# Editing a minibinder against CBR-GLRX-22

The target is the Caenorhabditis protein CBR-GLRX-22.

Target sequence: MGGASSTPPKPTLSEHSKKIAEEVKEHAVVLYTKDGCGYCVKAKNELYEDGIHYTEKNLNTVAKVFPDPQEYIKGLMDLTRQRTVPQIFICGKFVGGYTELNALRPNLAKILETCSVDHGETLRREFTSKI

Starting binder sequence: GLLEEILEKSKTEDAKEFKAYIREVIKNQGIQLTGDEKKFFSKYLAEMLEDGGMLEEDFNRAYDILARHLQ

Backbone model:
């Protein structure tokens, strides 16, 4: 019997986690990937086929610029509470991996129309008074 | 249910704890893995501890195997 469901305490977010949370707000679609990741390739192919621009952050590459590469990766995983790649952010919000991106695919272009407003505070102020 | 618990723990426990949890699930539920399934799980559990990240496709395959046995 699988006993009572118990959840360990949420991890304390590191400085890496906080920086990642801010960085993903700078782009409409951000993918964290790694080498040898088939679902990462699928995610990128679907975005390309649909004409959706994305920013890729390959963990094998981006973590190398830090003296503490594994702490950077842990910072991402603590932020999202997911250990798998790809990890996908849309409009600054974590949506999951390839499975979740594929499920959003029919509506993603419309969802992304709202991202421009969320990322451009100056533009948002101009447009709210007109619409 | 047990499958929901597996999903939740995959998100909340560190890799060492989750690996131990999966081994206990297989043991306590009497799951008899096939030869190919054993090879896959041996690789999957080792992968879980090597990097900071697992492949989503490998987690999905591990989950599907467990789901088939737990039905």
């Amino acid at each position: 019997m699988g006993g009572a469901s118990s959840t360990p305490p949420k991890p304390t977010l590191s400085e890496h986690s906080k920086k990642i949370a801010e960085e993903v707000k700078e782009h409409a679609v951000v993918l964290y990937t790694k080498d040898g990741c088939g679902y990462c390739v699928k995610a990128k192919n679907e975005l390309y086929e649909d004409g959706i621009h994305y920013t890729e952050k390959n963990l094998n590459t981006v973590a190398k610029v830090f003296p503490d590469p594994q702490e950077y990766i842990k910072g991402l995983m603590d932020l999202t509470r997911q250990r798998t790649v790809p990890q996908i952010f849309i409009c600054g919000k974590f949506v999951g991996g390839y499975t979740e991106l594929n499920a959003l695919r029919p509506n993603l272009a419309k969802i992304l129309e709202t991202c421009s407003v969320d990322h451009g505070e100056t533009l948002r102020r101009e447009f709210t008074s007109k619409i | 249910g047990l499958l929901e618990e597996i999903l939740e723990k995959s998100k909340t426990e560190d890799a060492k704890e989750f690996k131990a949890y999966i081994r206990e699930v297989i043991k306590n539920q009497g799951i008899q893995l096939t030869g190919d399934e054993k090879k896959f799980f041996s690789k999957y559990l080792a992968e879980m501890l090597e990097d900071g990240g697992m492949l989503e496709e490998d987690f999905n395959r591990a989950y599907d195997i467990l789901a088939r046995h737990l039905q």

All structures and binding outcomes here are computed predictions, not measurements.

## Glu5Gln, Asp51Glu and Leu55Gln

What happens when the binder's loop Leu55 turns polar, alongside two milder edits?

The mutant underperforms the starting design in silico. Leu55 rests against target Lys34 and Cys37, whereas Gln55 hydrogen-bonds to the backbone of target Gly36. Binder Glu57 also loses its hydrogen bonds to the target backbone at Gly38 and Tyr39. Glu51 settles against target Gln70, and position 5 makes no lasting contact. The lost interactions may outweigh the new ones.

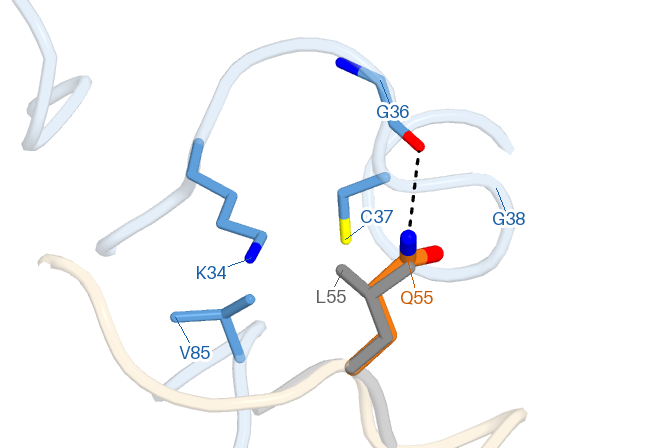
Leu55Gln near target Lys34, Gly36 and Cys37, with the old side chain gray, the new one orange and target residues blue. Throughout, dashed lines are the polar contacts of just the one model drawn; the text follows the consensus of the predictions, so the two can differ.

## Glu5Gln and Glu57Asp

How does a shorter acid at binder position 57 fare alongside Glu5Gln?

The pair is predicted to diminish binding sharply relative to the start. Glu57 lies against target Tyr39 and hydrogen-bonds to the backbone there and at Gly38. Aspartate, one carbon shorter, may not reach, although the mutant has no reliable placement in which to check.

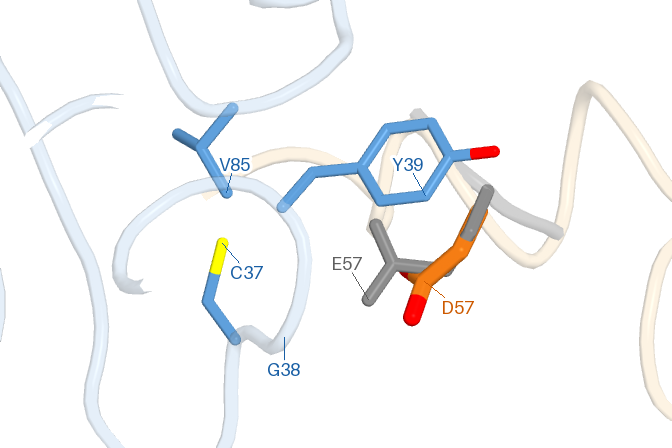
Glu57Asp beside target Cys37, Gly38 and Tyr39.

## Leu2Ile and Glu56Arg

What follows from reversing the charge at binder position 56, together with Leu2Ile?

This mutant greatly underperforms the start in silico and cannot be placed with confidence. Binder Glu56 fits against target Tyr39, Gly97 and Tyr98, hydrogen-bonding to the backbone of Tyr98 and Thr99 and to the Thr99 side chain. Nearby target Glu100 might seem to invite a positive charge, but arginine is bulkier and cannot accept hydrogen bonds as a carboxylate does. Binder Leu2 has no stable target contact.

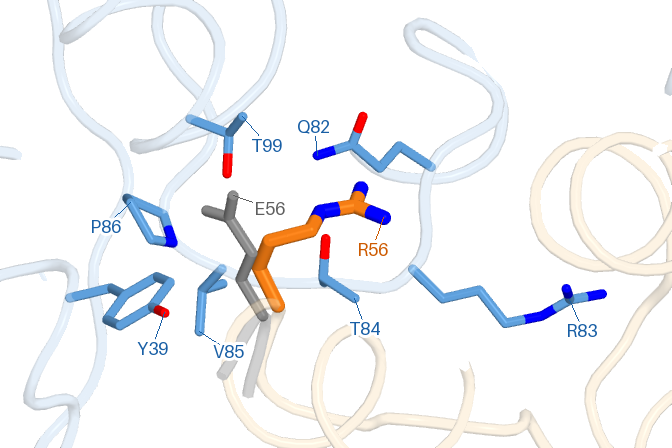
Glu56Arg overlaid on the earlier pose, near target Tyr39, Val85 and Thr99.

## Lys9Asn, Asp14Gln and Glu56Met

How does methionine do at binder position 56, with edits at 9 and 14?

Predicted binding diminishes steeply from the start, and no dependable pose emerges. Binder Lys9 has no lasting contact and Asp14 only grazes target Arg83, so suspicion falls on position 56. Methionine roughly matches glutamate in length but lacks its hydrogen-bonding oxygens.

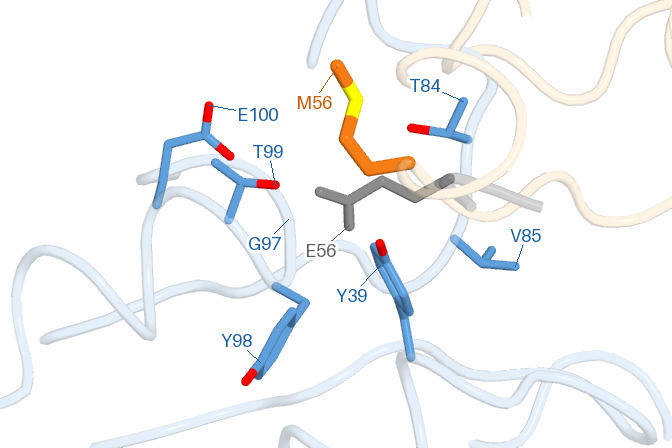
Glu56Met overlaid on the earlier pose, near target Tyr98, Thr99 and Glu100.

## Ser10Glu and Thr12Trp

What do larger side chains do in the binder's first helix?

They are predicted to diminish binding compared with the start. Ser10 brushes target Arg83, and Thr12 brushes Arg81 and Arg83. An acid or an aromatic ring can pair with arginine in principle, but the mutant's placement is too uncertain to explain the result.

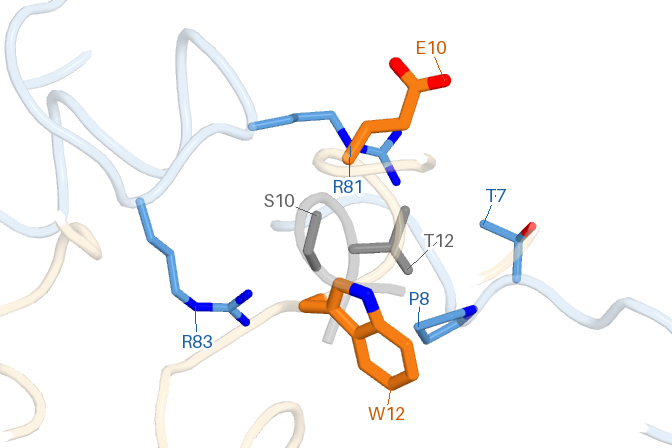
Thr12Trp and Ser10Glu overlaid on the earlier pose, near target Arg81 and Arg83.

## Ser10Gly, Met54Pro and Glu57Asp

What if proline enters the binder's loop, accompanied by Ser10Gly and Glu57Asp?

In silico, the mutant underperforms the start by a wide margin, with no trustworthy pose. Binder Met54 forms backbone-to-backbone hydrogen bonds with target Arg83 and Val85, and proline lacks the amide hydrogen such pairing uses. Gly10 may also loosen its helix. Glu57Asp has already appeared in a large loss, so proline cannot be singled out.

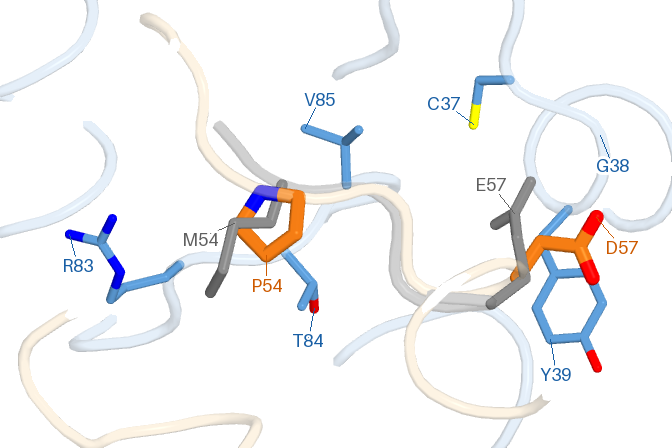
Glu57Asp and Met54Pro with target Tyr39, Arg83 and Val85.

## Gly53Leu and Asn60Leu

What comes of placing leucine at binder positions 53 and 60?

The mutant outperforms the start in silico and becomes the best design so far, carrying both edits forward. Gly53 offers a backbone hydrogen bond to target Lys34, while Leu53 nestles against Lys34, Ile73, Met77 and Val85. Covering this largely nonpolar patch is the likelier source of the gain, since position 60 only skims target Tyr39 and Thr99 before and after. Binder Leu55 gives up its packing against target Lys34.

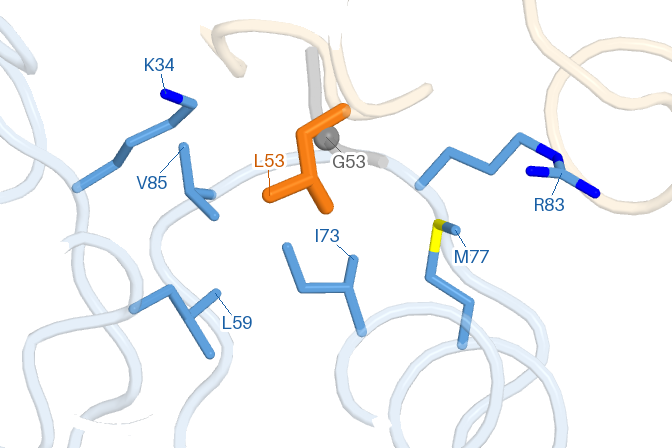
Gly53Leu among target Lys34, Ile73, Met77 and Val85.

## Glu50Val, Asp51Glu and Glu56Asp

How does the binder respond when one acid is removed, one lengthened and one shortened?

It heavily underperforms the best design so far in silico, and its placement is unresolved. Before the edits, Glu50 grazes target Gln70 and Asp51 forms a salt bridge with target Lys34. Asp56 keeps its charge but may fall short of target Tyr98 and Thr99. A disturbed salt bridge could also contribute.

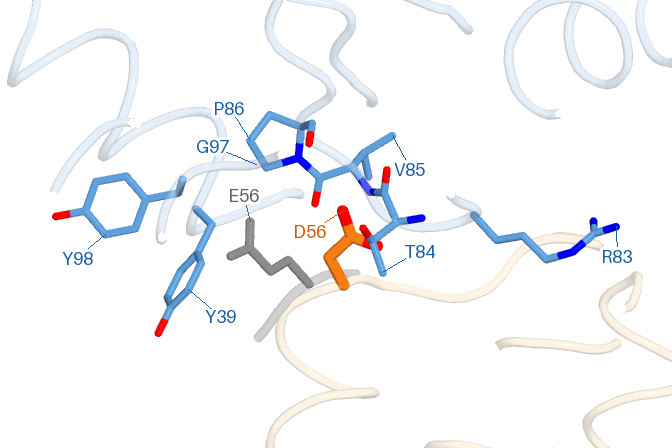
Glu56Asp overlaid on the earlier pose, near target Tyr39, Gly97 and Tyr98.

## Lys11Arg, Glu13Ala and Leu55Tyr

What does tyrosine do at binder position 55, with edits at 11 and 13?

The combination is predicted to boost binding, and all three edits join the best design so far. Leu55 leans on target Cys37, whereas Tyr55 covers Gly36, Cys37 and Val85 and hydrogen-bonds to the Asp35 backbone. A broad ring with a polar tip plausibly suits this target loop. Arg11 stays peripheral, and Ala13 keeps the backbone hydrogen bond to target Arg83. The gain comes despite binder Glu57 losing its hydrogen bond to target Tyr39.

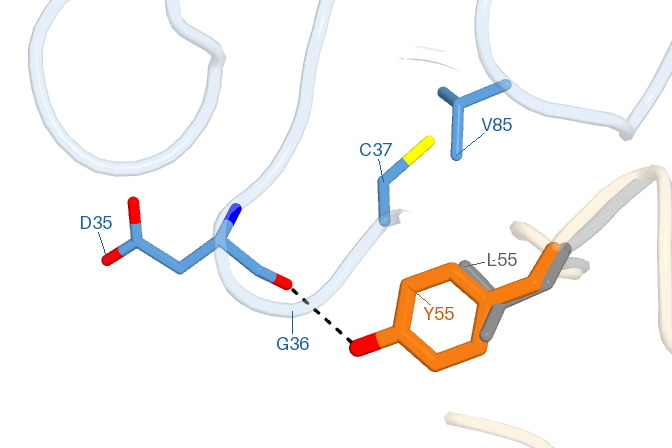
Leu55Tyr with target Asp35, Gly36, Cys37 and Val85.

## Glu24Asp, Leu33Phe and Tyr44Phe

What is the effect of editing binder positions 24, 33 and 44, outside the interface?

Predicted binding diminishes greatly against the best design so far. None of these residues steadily touches the target before or after, and binder Met54 actually gains packing against target Arg83. The contacts do not explain the loss.

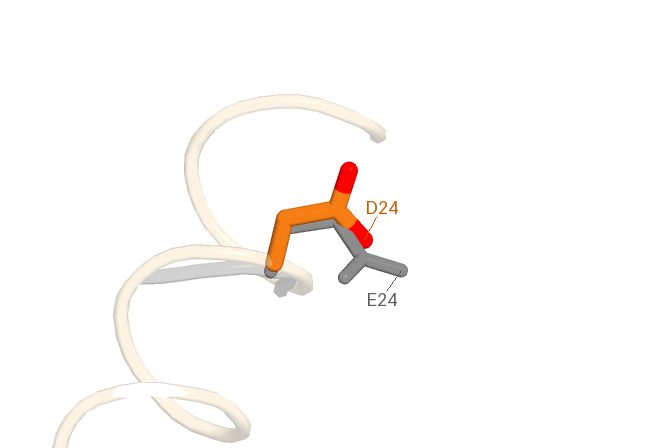
Glu24Asp, with the old binder overlaid on the new pose and no target residue close enough to draw.

## Tyr55Lys, Glu56Met and Phe59Leu

How does replacing two binder aromatics combine with Glu56Met?

The mutant falls far below the best design so far in silico, without a credible pose. The edits remove the Tyr55 ring from target Gly36, Cys37 and Val85, and the Glu56 carboxylate from target Tyr98 and Thr99. Either could be costly. Phe59, only lightly touching target Thr84 at this stage, seems to have less to lose.

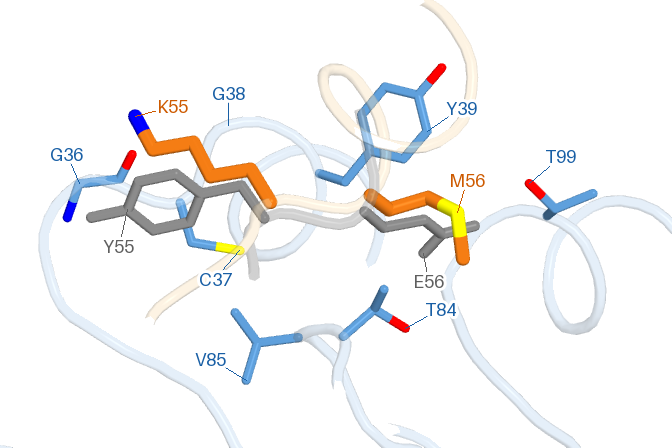
Glu56Met and Tyr55Lys overlaid on the earlier pose, near target Cys37, Val85 and Thr99.

## Leu53Gly, Tyr55Leu and Glu56Gln

What if binder positions 53 and 55 revert while Glu56 becomes an amide?

These edits are predicted to diminish binding severely relative to the best design so far, and no reliable pose results. The reversions remove side chains that cover target Ile73, Met77 and Gly36. Glutamine preserves glutamate's shape, but being neutral it may hold the target backbone less well. The effects cannot be separated.

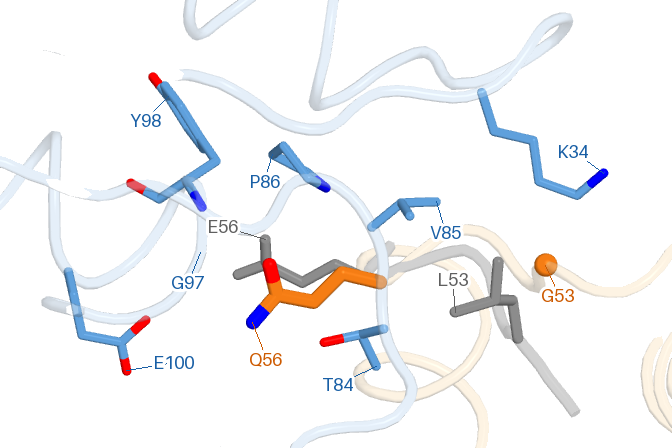
Glu56Gln and Leu53Gly overlaid on the earlier pose, near target Lys34, Val85 and Tyr98.

## Glu24Asp, Tyr44Phe and Leu45Phe

How do Glu24Asp and Tyr44Phe fare when their partner is Leu45Phe?

This mutant strongly outperforms the best design so far in silico and replaces it, so all three edits are kept. None of the edited residues makes a lasting target contact. Binder Met54 gains packing against target Arg83, but it also does so in the much poorer Leu33Phe combination. The two mutants differ only in whether phenylalanine replaces leucine at 33 or at 45. Phe45, in the third helix, may improve the binder's internal packing, though the contacts cannot show this.

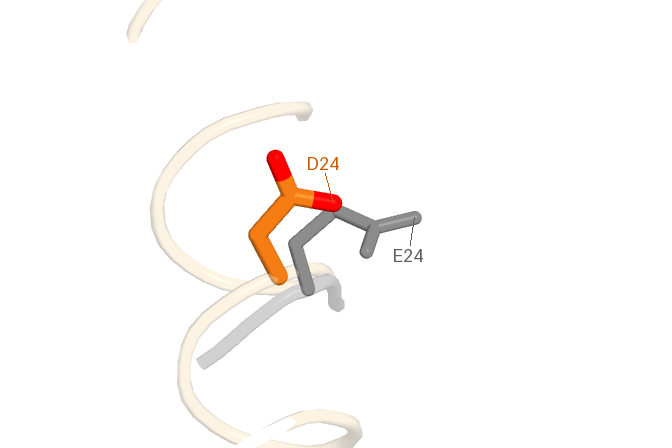
Glu24Asp, with no target residue near enough to draw.

## Arg11Lys, Phe44Tyr and Leu60Asn

What happens when these binder positions return to their starting residues?

The mutant markedly underperforms the best design so far in silico. Arg11 brushes target Arg81, Gln82 and Arg83, while Lys11 brushes only Arg81. Position 44 still lacks steady contact, and position 60 still skims target Tyr39 and Thr99. Such small differences leave the large drop unexplained.

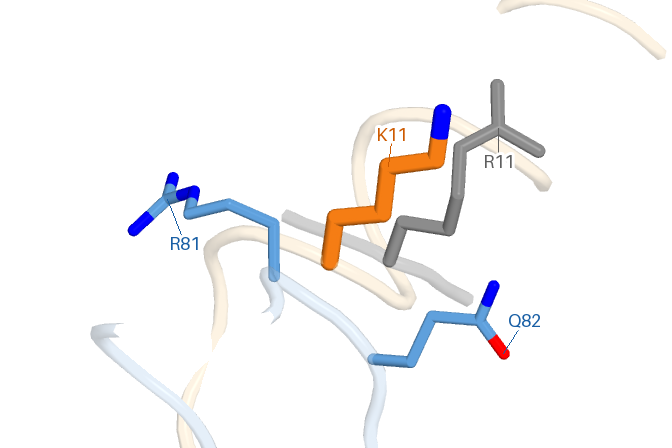
Arg11Lys near target Arg81 and Gln82.

## Arg11Lys, Met54Tyr and Tyr55Asp

How does the binder do with tyrosine at 54, aspartate at 55 and lysine at 11?

Binding is predicted to diminish substantially from the best design so far. Tyr54 preserves methionine's backbone pairing and its packing against target Arg83 and Thr84. Asp55 still meets target Cys37 and gains a hydrogen bond to the Gly38 backbone, but loses tyrosine's contacts with Lys34, Asp35, Gly36 and Val85. Binder Leu53 adds a backbone hydrogen bond to target Lys34. Losing the ring at 55 is a plausible cause, although Arg11Lys also appears in the preceding loss.

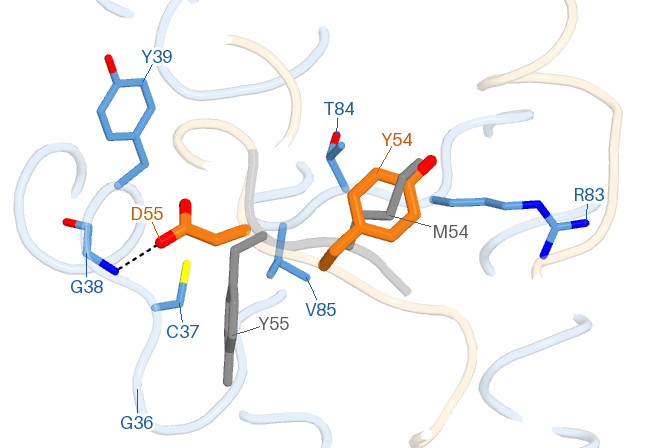
Tyr55Asp and Met54Tyr with target Cys37, Gly38, Arg83 and Thr84.

## Asp14Gly, Asp51Asn and Gly52Ser

What results when the binder's loops lose two acids and gain a serine?

In silico, this mutant underperforms the best design so far. Asn51 still touches target Lys34 but cannot form Asp51's salt bridge. Ser52 adds a hydrogen bond to target Gln70, and position 14 stays marginal. Binder Leu53 trades target Ile73 for Lys34, and binder Phe59 loses its packing against target Thr84. The missing charge pair and shifted packing may outweigh the added bond.

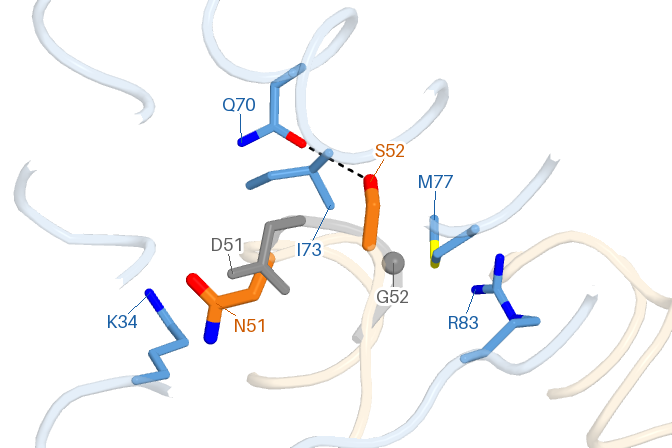
Asp51Asn and Gly52Ser with target Lys34, Gln70 and Ile73.

## Leu53Gln and Glu57Asn

What do amide side chains do at binder positions 53 and 57?

They are predicted to diminish binding drastically against the best design so far, leaving the pose uncertain. Glutamine would bring a polar group to target Ile73, Met77 and Val85, where Leu53 sits. Asparagine may be too short to lie along target Tyr39 as Glu57 does. Either edit could be responsible.

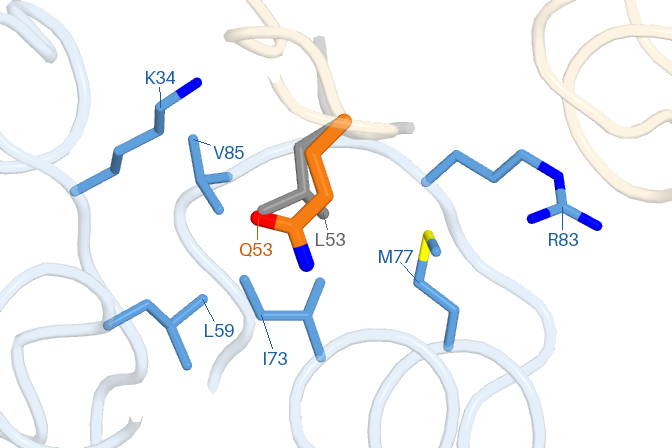
Leu53Gln overlaid on the earlier pose, near target Ile73, Met77 and Val85.

## The final design and what the predictions favor

The best design overall carries Lys11Arg, Glu13Ala, Glu24Asp, Tyr44Phe, Leu45Phe, Gly53Leu, Leu55Tyr and Asn60Leu. It far outperforms the start in silico, and its interface is predicted with confidence.

Final binder sequence: GLLEEILEKSRTADAKEFKAYIRDVIKNQGIQLTGDEKKFFSKFFAEMLEDGLMYEEDFLRAYDILARHLQ

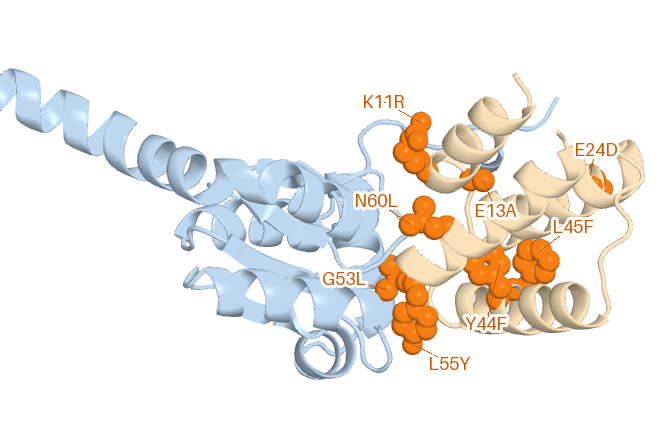
The final complex, with the target pale blue, the binder pale orange and side chains that differ from the start shown as orange spheres.

The predictions favor an interface carried mainly by binder positions 51 to 57. At 56 they favor glutamate, which hydrogen-bonds to target Tyr98 and Thr99 despite nearby Glu100. Every mutant with arginine, methionine, aspartate or glutamine there does far worse, though each also carries other edits.

Around it, the preferred binder has aspartate at 51 for target Lys34, a nonpolar leucine at 53 for target Ile73, Met77 and Val85, and tyrosine at 55 for the target loop from Lys34 to Cys37. Position 54 appears to need a backbone free to pair with target Arg83 and Val85. Glutamate at 57 lies against target Tyr39, while binder Phe59 and the Ala13 backbone meet target Thr84 and Arg83, respectively.

The modelled results argue against proline at 54, shorter side chains at 57, glycine or glutamine at 53, and nonaromatic polar residues at 55. They also favor keeping Arg11, Phe44, Phe45 and Leu60 together, since combinations of edits with little or no target contact can shift predicted binding greatly in either direction.